# Reading a Nanobody Interface on a DUF3630 Family Protein

The target is a DUF3630 family protein from Fodinibius.

Target sequence: MKNTNTVLIQKDNLCIEQCSCCDNIHLMYQSLLLKFTPESFADFEAALSKLDFENRAITFGDGTDKMLINTPQKEIQLCFTKKEFELLRQSLKEALLMLEVSHILYG

Starting binder, a nanobody, with each chain numbered sequentially: EVQLVESGGGLVQAGGSLRLSCAASGSISGAKMEGWYRQAPGKQRVVVASITSVGSTFYSNSVKGRFTISRDNAKNTVYLQMNSLKPEDTAVYYCWLYLASKVLYWGQGTQVTVSS

Computed backbone of the complex, before any changes:
């Protein structure tokens, strides 16, 4: 199947695309594929923007600090180091900028 | 008000290189993202490269590895280095600038023609 998605952001192990058929947004990062509507994507970015890694991080048994983010499936939590969280948060912000620019240029 | 002026376009043989420049003037404080799109006759606009205020870059798959976007903050100028040019790259290239006020500006364009 041809990939008709529009790439919004692409970095090392992180890619955010918008599907041309339904406008849904796919976030691919590490082992994760997260799917959003445009509205829920903006809500996710807003939620992460309110978080402070230092206030929320948990020190694991190996001495690393990581932030846990809940998902709708109670048995699954997302787990990020500070570097991973900051990359994710910045990439969501940049993808929203690209959506805004694309809407003006293509809309 | 913001004015964007593209330059550096022209005619080049396939496999050649060009460097486009986009000089910005006016009230550009608060720029969030800048970039380039291209449009061939009868085709849709296609964003080919962008750069954010913190230096993150994006490239379309068709130009990745061949084009490089960069900026010189002292000159308020954004560059697009285009290497390994192909006939499919023939288009009018427009630079654009997106402000925090959610206003998008673009210039008048510069023609790039790649002959086989």
């Amino acid at each position: 199947m041809k990939n008709t998605n529009t790439v919004l952001i692409q970095k090392d192990n992180l890619c955010i695309e918008q599907c041309s058929c339904c406008d849904n947004i796919h976030l691919m990062y590490q082992s994760l594929l997260l799917k959003f509507t445009p509205e829920s994507f903006a809500d996710f970015e807003a939620a992460l923007s309110k978080l402070d890694f230092e206030n929320r991080a948990i020190t694991f048994g190996d001495g690393t600090d990581k932030m846990l983010i809940n998902t709708p499936q109670k048995e699954i939590q997302l787990c990020f180091t500070k570097k991973e969280f900051e990359l994710l948060r910045q990439s969501l912000k940049e993808a929203l900028l690209m959506l805004e620019v694309s809407h003006i240029l293509y809309g | 008000e913001v004015q964007l002026v593209e330059s550096g376009g022209g005619l080049v043989q396939a496999g050649g290189s060009l460097r486009l420049s986009c000089a910005a003037s006016g009230s550009i404080s608060g720029a969030k993202m800048e970039g380039w799109y291209r449009q061939a006759p009868g085709k849709q606009r296609v964003v080919v490269a962008s750069i954010t205020s913190v230096g993150s870059t994006f490239y379309s798959n068709s130009v990745k590895g061949r084009f490089t976007i960069s900026r010189d903050n002292a000159k308020n100028t954004v560059y697009l280095q285009m290497n390994s040019l192909k006939p499919e790259d023939t288009a009018v290239y427009y630079c654009w600038l997106y402000l925090a006020s959610k206003v998008l500006y673009w210039g008048q364009g510069t023609q790039v023609t790649v002959s086989s």

Every structure and every binding effect described here was computed, not measured in a laboratory.

## 1. F58M and Y98L

The first candidate carried two replacements, F58M in CDR2 and Y98L in CDR3. In the starting binder, Phe58 packed against the target's Val7 and Met98. Tyr98 lay against the target's Leu97, Glu100, Val101 and Ile104, and hydrogen-bonded to Glu100.

The candidate scored below the starting binder, which therefore remained the parent sequence. Met58 now met only the target's Ile9, and Leu98 kept only Val101. Leucine has neither an aromatic ring nor a hydroxyl, which may explain the thinner contact at 98, but the pair was tested together and the loss cannot be divided between them.

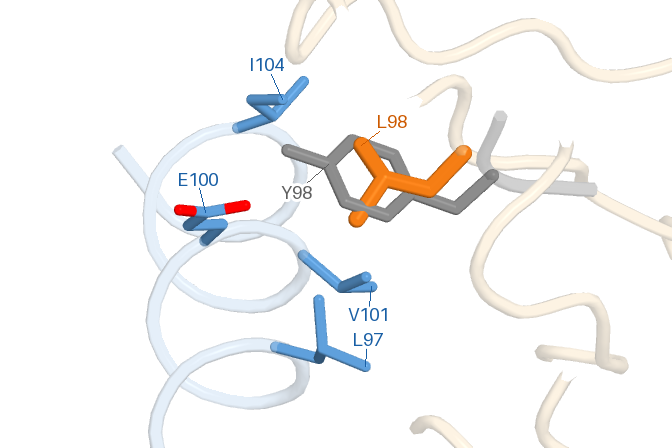
Close-up of Y98L beside the target's Leu97, Glu100, Val101 and Ile104, with the old side chain gray, the new one orange and the target's residues blue. The close-ups each come from a single predicted structure, whose polar contacts are dashed; the text goes by what most predictions agree on, which may be fewer bonds.

## 2. K32E and F58W

Here the replacements were K32E in CDR1 and F58W in CDR2. Lys32 had packed against the target's Leu97, while Phe58 touched the target's Val7 and Met98.

The pair was predicted to improve binding, and both replacements entered the parent sequence. Glu32 kept its contact with Leu97 and added a salt bridge to the target's Lys93. The Trp58 side chain hydrogen-bonded to the backbone of Val7 and still packed on Met98. A likely reason is that glutamate carries the charge opposite to Lys93, and tryptophan offers a polar N–H that phenylalanine lacks.

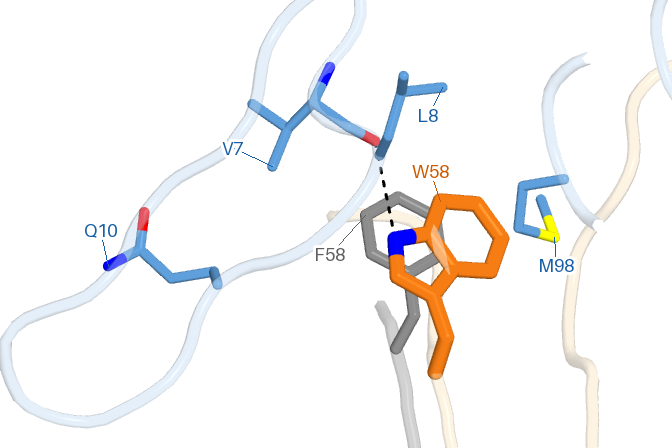
Close-up of F58W with the target's Val7, Leu8, Gln10 and Met98.

## 3. S50E and W96Y

This candidate combined S50E in CDR2 with W96Y in CDR3. Ser50 had only grazed the target's Met98, and Trp96 had packed against the target's Val101.

It scored level with the parent sequence, so neither replacement was kept. Glu50 made only glancing contact with Met98 and Val101. Tyr96 held Val101 and also reached the target's Leu105, and the binder's Met33 gained contact with Val101. Tyrosine is aromatic like tryptophan, which may be why the exchange was tolerated.

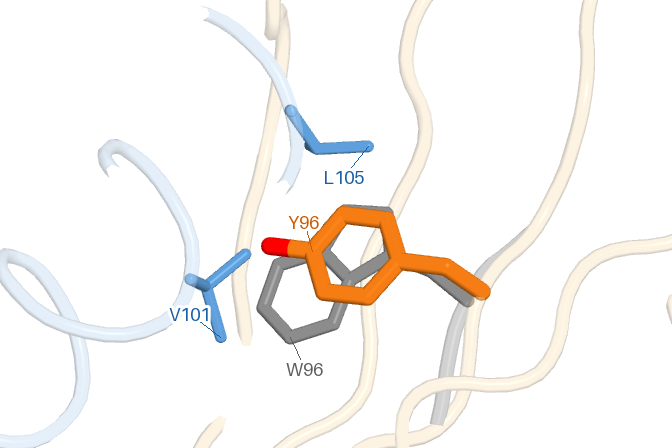
Close-up of W96Y with the target's Val101 and Leu105.

## 4. E32I and Y98L

E32I altered CDR1 and Y98L altered CDR3. Glu32 held the salt bridge to the target's Lys93 and packed on Leu97; Tyr98 had its broad contact with the target's Leu97, Glu100, Val101 and Ile104, plus the hydrogen bond to Glu100.

Together they brought a predicted loss, and the parent sequence stood. Ile32 still packed on Leu97, but an uncharged side chain cannot form a salt bridge. Leu98 again touched only Val101. Elsewhere, the binder's Val47 lost its packing on the target's Tyr106, and the binder's Lys102 lost a salt bridge with Glu100. Which replacement cost more is unknown.

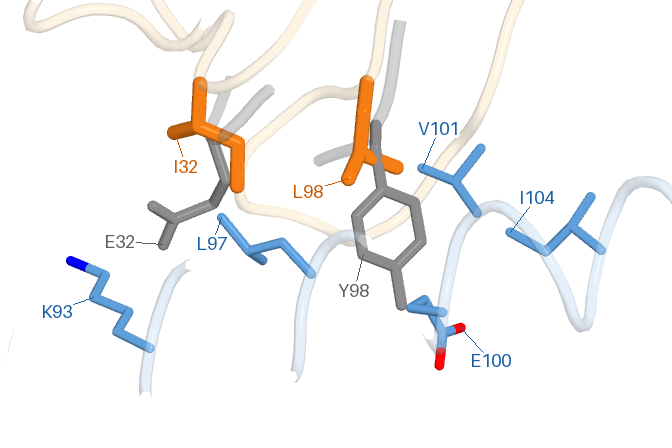
Close-up of Y98L and E32I with the target's Lys93, Leu97, Glu100, Val101 and Ile104.

## 5. M33G and S50N

Next came M33G in CDR1 and S50N in CDR2. Met33 had packed on the target's Leu97 and Met98, while Ser50 lightly brushed Met98.

This candidate scored far below the parent sequence, which was retained. Gly33 was left with a marginal contact to Leu97, and Asn50 with equally weak ones to Leu97 and Met98. Some neighbors in the binder found new partners: Thr52 met the target's Lys93, Ser56 packed on Glu94, and Trp96 reached Leu97. Against that, Glu32 no longer packed on Leu97, and Trp58 lost its hydrogen bond to the backbone of Val7. Glycine has no side chain to cover a greasy surface, a plausible contributor to the loss.

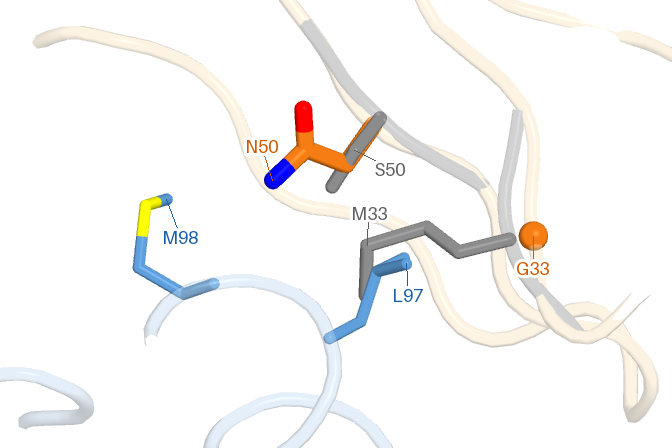
Close-up of M33G and S50N with the target's Leu97 and Met98, the old binder laid onto the new pose.

## 6. S56G, Y98E and L104V

Three replacements were combined: S56G in CDR2, with Y98E and L104V in CDR3. Ser56 had hydrogen-bonded to the target's Glu94. Tyr98 had packed on the target's Leu97, Glu100, Val101 and Ile104 and hydrogen-bonded to Glu100, and Leu104 lay against Val101, Ile104 and Leu105.

A large predicted loss followed, and the parent sequence did not change. The modelled complex was too uncertain for new contacts to be read. One possible factor is that Glu98 would place a negative charge near the target's Glu100, though the other two replacements may have contributed.

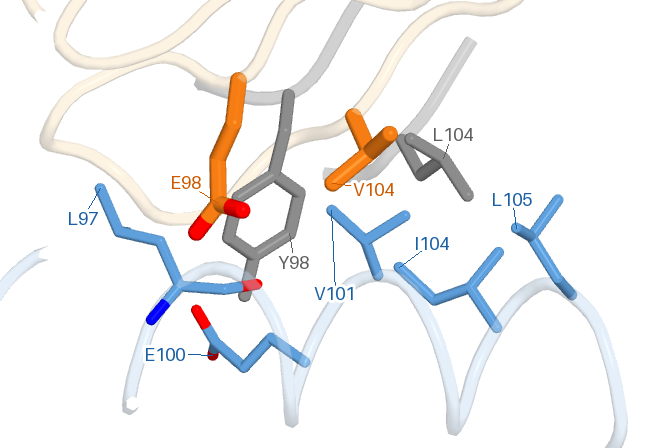
Close-up of Y98E and L104V with the target's Leu97, Glu100, Val101, Ile104 and Leu105.

## 7. W58Y and Y98R

W58Y changed CDR2 and Y98R changed CDR3. Trp58 had hydrogen-bonded to the backbone of the target's Val7 and packed on Met98. Tyr98 had packed on the target's Leu97, Glu100, Val101 and Ile104, with a hydrogen bond to Glu100.

The candidate was predicted to impair binding severely, so the parent sequence was kept. No reliable placement emerged, and the new side chains' contacts are unknown. Arginine's positive charge should suit Glu100, so charge alone does not account for the result; the lost aromatic ring at 98 may matter more.

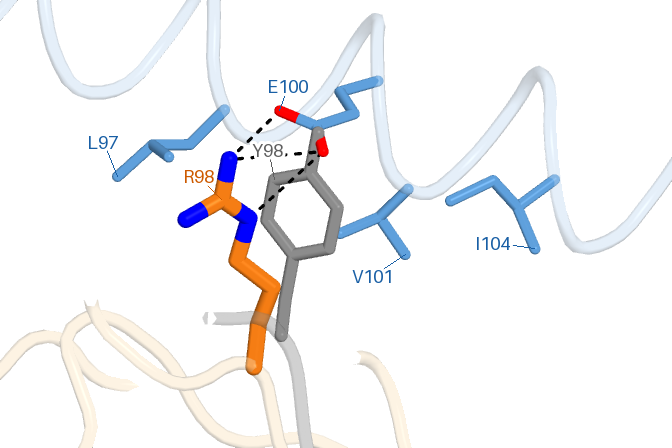
Close-up of Y98R with the target's Leu97, Glu100, Val101 and Ile104.

## 8. T52H, S56N and W96Y

T52H and S56N fell in CDR2, and W96Y in CDR3. Thr52 had packed on the target's Glu94, Ser56 had hydrogen-bonded to that same glutamate, and Trp96 had packed on Val101.

This candidate scored above the parent sequence, and all three replacements were carried forward. His52 touched both Glu94 and Leu97. Asn56 kept the hydrogen bond to Glu94 and added packing, while Tyr96 held Val101. The binder's Met33 also gained contact with Val101, and its Val54 with the target's Gln90. The larger side chains at 52 and 56 probably covered more of the target, but no replacement was tested alone.

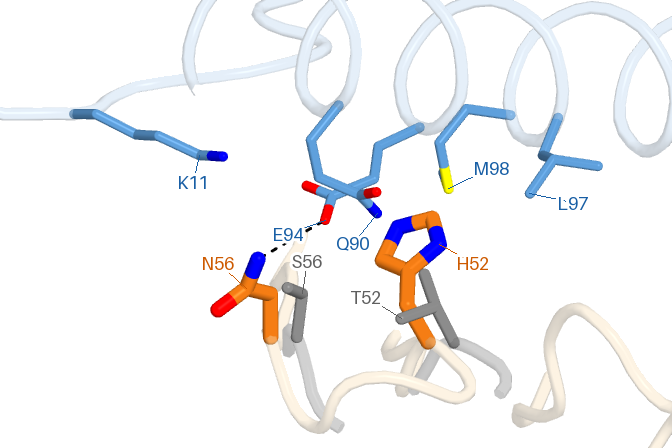
Close-up of S56N and T52H with the target's Lys11, Gln90, Glu94, Leu97 and Met98.

## 9. N56D and Y98R

The replacements were N56D in CDR2 and Y98R in CDR3. Asn56 had both packed on and hydrogen-bonded to the target's Glu94; Tyr98 had contacted the target's Leu97, Glu100, Val101 and Ile104, with its hydrogen bond to Glu100.

The result was a steep predicted loss, leaving the parent sequence as it was. The model gave no dependable view of the altered interface. Aspartate is negatively charged, as is Glu94, so repulsion is a reasonable suspicion at 56, but Y98R may have done as much harm or more.

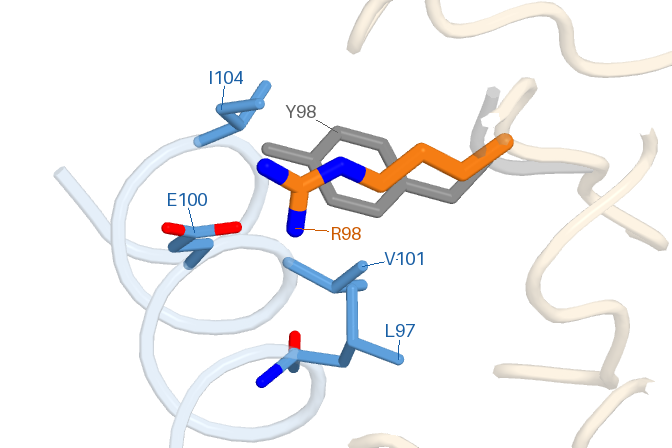
Close-up of Y98R with the target's Leu97, Glu100, Val101 and Ile104, the variant laid onto the parent's pose.

## 10. M33Y, Y96I and Y98F

M33Y lay in CDR1, and Y96I and Y98F in CDR3. Met33 had packed on the target's Leu97, Met98 and Val101, and Tyr96 on Val101. Tyr98 had packed on Leu97, Glu100, Val101 and Ile104 and hydrogen-bonded to Glu100.

It scored far below the parent sequence, which stayed in place. The new contacts could not be assigned with any confidence. Phenylalanine keeps tyrosine's ring but not its hydroxyl, so the hydrogen bond to Glu100 could not be preserved by Phe98. That may have contributed, alongside the changes at 33 and 96.

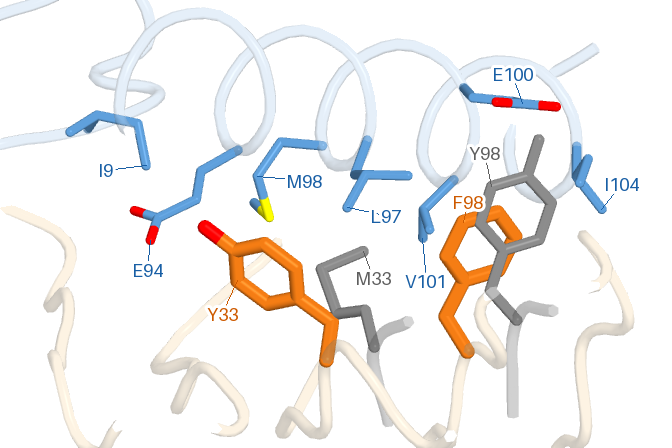
Close-up of Y98F and M33Y with the target's Ile9, Glu94, Leu97, Met98, Glu100, Val101 and Ile104.

## 11. Y96W and L104G

Both replacements, Y96W and L104G, were in CDR3. Tyr96 had packed on the target's Val101, and Leu104 on the target's Val101, Ile104 and Leu105.

Predicted binding suffered a major loss, and the parent sequence remained unchanged. The computed interface was not trustworthy enough to describe. Tryptophan had occupied position 96 in the starting binder, so it was not inherently incompatible. Removing leucine's greasy side chain at 104 is a more natural suspect, but this pair does not prove it.

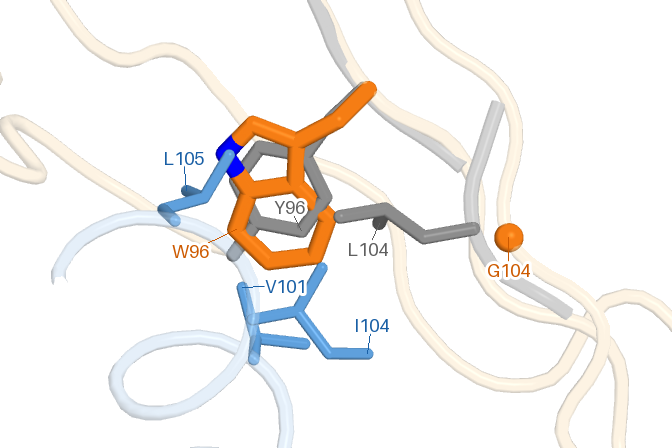
Close-up of L104G and Y96W with the target's Val101, Ile104 and Leu105, the variant laid onto the parent's pose.

## 12. E32V and N56E

E32V changed CDR1 and N56E changed CDR2. Glu32 had formed a salt bridge with the target's Lys93 and packed on Leu97. Asn56 had packed on the target's Glu94 and hydrogen-bonded to it.

The candidate fell far below the parent sequence, so neither replacement was adopted. Its contacts could not be resolved reliably. Valine cannot replace the charge that paired with Lys93, and Glu56 would bring a negative charge toward Glu94. Either effect could have contributed.

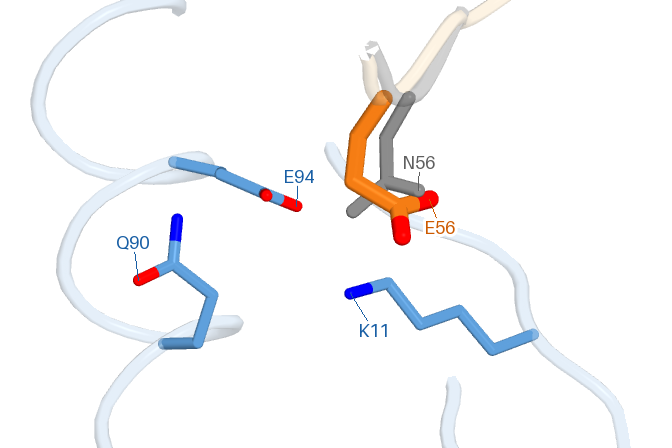
Close-up of N56E with the target's Lys11, Gln90 and Glu94.

## 13. M33L and S50E

M33L was in CDR1 and S50E in CDR2. Met33 had packed on the target's Leu97, Met98 and Val101; Ser50 made slight contact with Met98.

A predicted gain resulted, and both replacements joined the parent sequence. Leu33 touched the same target residues as methionine had, and Glu50 only skimmed Met98 and Val101. Elsewhere in the binder, Arg45 gained packing on the target's Tyr106 and Tyr96 on Leu105, while His52 exchanged Leu97 for Met98. Leucine preserved the greasy character at 33, but the contacts do not clearly explain the gain.

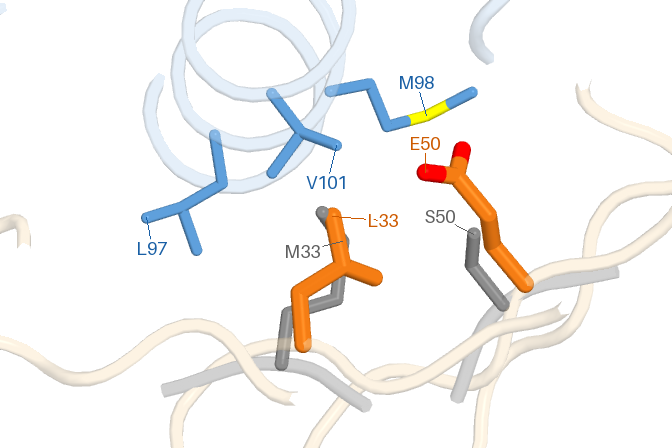
Close-up of M33L and S50E with the target's Leu97, Met98 and Val101.

## 14. L33Y and Y96Q

This candidate paired L33Y in CDR1 with Y96Q in CDR3. Leu33 had packed on the target's Leu97, Met98 and Val101, and Tyr96 on Val101 and Leu105.

It was predicted to impair binding greatly, and the parent sequence was retained. No convincing arrangement of the new side chains was obtained. Glutamine is polar and lacks an aromatic ring, making it a poor match for Val101 and Leu105, while tyrosine at 33 is bulkier and more polar than leucine. Their separate effects remain unknown.

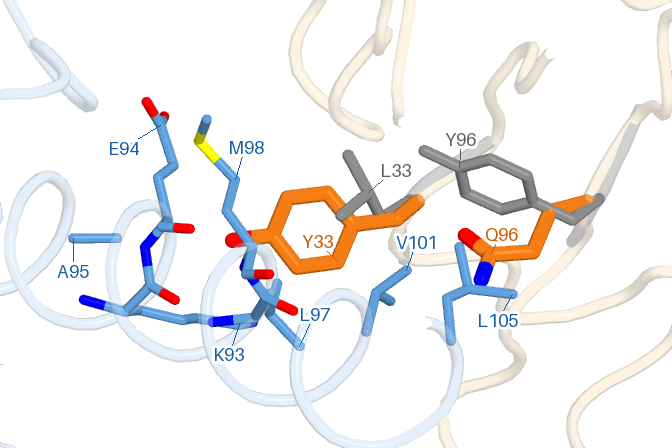
Close-up of L33Y and Y96Q with the target's Lys93, Glu94, Ala95, Leu97, Met98, Val101 and Leu105, the variant laid onto the parent's pose.

## 15. H52S and Y96W

H52S altered CDR2 and Y96W altered CDR3. His52 had packed on the target's Glu94 and Met98, and Tyr96 on Val101 and Leu105.

The candidate scored below the parent sequence, and neither replacement was kept. Ser52 gained a hydrogen bond to Glu94 and still packed there, but lost Met98. Trp96 held Val101 without Leu105. In the rest of the binder, Glu50 newly packed on Met98, whereas Leu33 lost Val101, Arg45 lost its packing on Tyr106, and Trp58 lost Leu8. Serine's small size may explain the lost reach at 52; the new hydrogen bond evidently did not compensate for the combined losses.

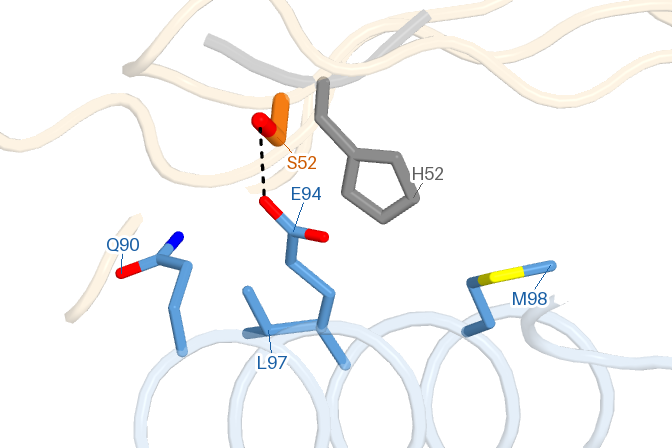
Close-up of H52S with the target's Gln90, Glu94, Leu97 and Met98.

## 16. W58F and K102G

W58F was placed in CDR2 and K102G in CDR3. Trp58 had hydrogen-bonded to the backbone of the target's Val7 and packed on Leu8 and Met98. Lys102 had packed on the target's Glu100 and formed a salt bridge with it.

A very large predicted loss left the parent sequence intact. The contacts of Phe58 and Gly102 could not be determined. Phenylalanine cannot supply tryptophan's side-chain hydrogen bond, and glycine cannot supply lysine's charge, so both positions plausibly lost something useful.

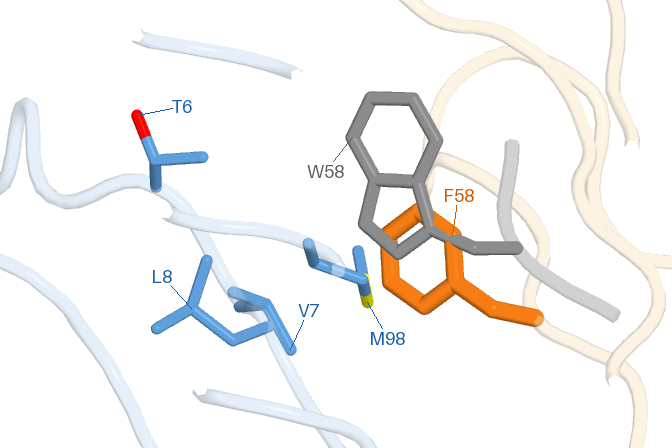
Close-up of W58F with the target's Thr6, Val7, Leu8 and Met98.

## 17. V54N, W58V and L104W

V54N and W58V changed CDR2, while L104W changed CDR3. Val54 had only brushed the target's Gln90 and Glu94. Trp58 had hydrogen-bonded to the backbone of Val7 and packed on Leu8 and Met98, and Leu104 had packed on Val101, Ile104 and Leu105.

Once more the score dropped far below that of the parent sequence, which was kept. The predicted complex was too uncertain to interpret. Valine lacks tryptophan's ring and N–H, and tryptophan is much larger than leucine, so poor fit at 58, 104 or both is possible.

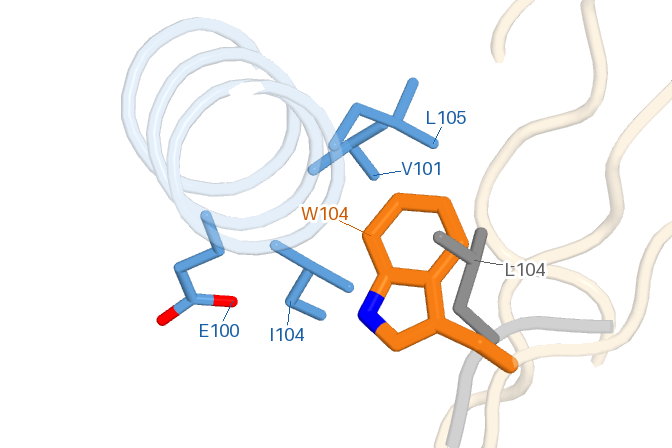
Close-up of L104W with the target's Glu100, Val101, Ile104 and Leu105, the variant laid onto the parent's pose.

## 18. N56F, Y96D and L104T

N56F sat in CDR2, with Y96D and L104T in CDR3. Asn56 had packed on and hydrogen-bonded to the target's Glu94. Tyr96 had packed on the target's Val101 and Leu105, and Leu104 on Val101, Ile104 and Leu105.

The trio was predicted to impair binding drastically, and the parent sequence was not altered. Nothing definite could be said about the new contacts. Aspartate and threonine are more polar than the residues they replaced and suit a greasy patch less well, while phenylalanine cannot hydrogen-bond through its side chain. The contributions cannot be separated.

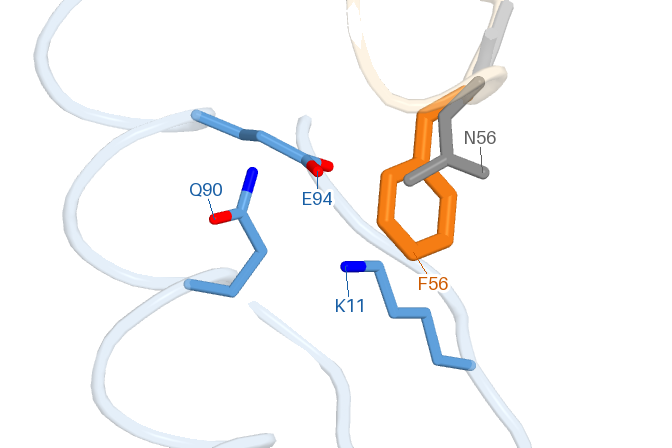
Close-up of N56F with the target's Lys11, Gln90 and Glu94, the variant laid onto the parent's pose.

## The best design

The best design was the candidate with M33L and S50E, built on the earlier gains. Relative to the starting binder it carried K32E, M33L, S50E, T52H, S56N, F58W and W96Y, and it scored far above it.

Final binder sequence: EVQLVESGGGLVQAGGSLRLSCAASGSISGAELEGWYRQAPGKQRVVVAEIHSVGNTWYSNSVKGRFTISRDNAKNTVYLQMNSLKPEDTAVYYCYLYLASKVLYWGQGTQVTVSS

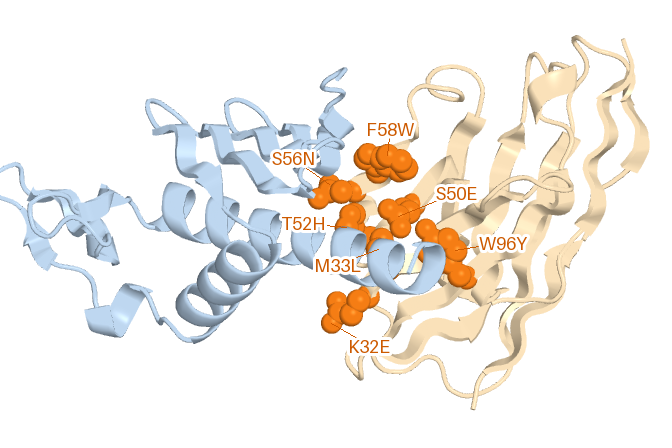
The whole final complex, with the target pale blue, the binder pale orange, and the side chains that differ from the start shown as orange spheres.

## What this target wants from a binder

The predictions favor a binder that covers the greasy side of the target's helix, around Leu97, Met98, Val101, Ile104 and Leu105, while answering the charges along it.

CDR3 carries much of that contact. Tyrosine is favored at 98, where it offers both a ring and a hydroxyl; leucine, phenylalanine, glutamate and arginine all appeared in losing candidates, though always with other replacements. Leucine is favored at 104, since glycine, valine, threonine and tryptophan all accompanied large losses, again never alone. Position 96 seems to want an aromatic side chain: tyrosine and tryptophan both appeared in workable designs, while isoleucine, glutamine and aspartate appeared only in failing combinations. Lys102 suits the target's Glu100, but was replaced only once, alongside W58F.

In CDR1, glutamate at 32 pairs with the target's Lys93, and leucine or methionine at 33 covers the greasy surface. Glycine and tyrosine at 33 are best avoided on this evidence.

In CDR2, tryptophan is favored at 58, for its packing and its hydrogen bond to the backbone of Val7. Asparagine at 56 suits Glu94, whereas acidic replacements there would risk repulsion. Histidine at 52 is favored more tentatively, and the benefit of glutamate at 50 is unclear.

The framework residues Tyr37, Arg45 and Val47 contact the target's Leu105 and Tyr106 at the helix's end. They were never replaced, so keeping them is a cautious choice, not a tested lesson.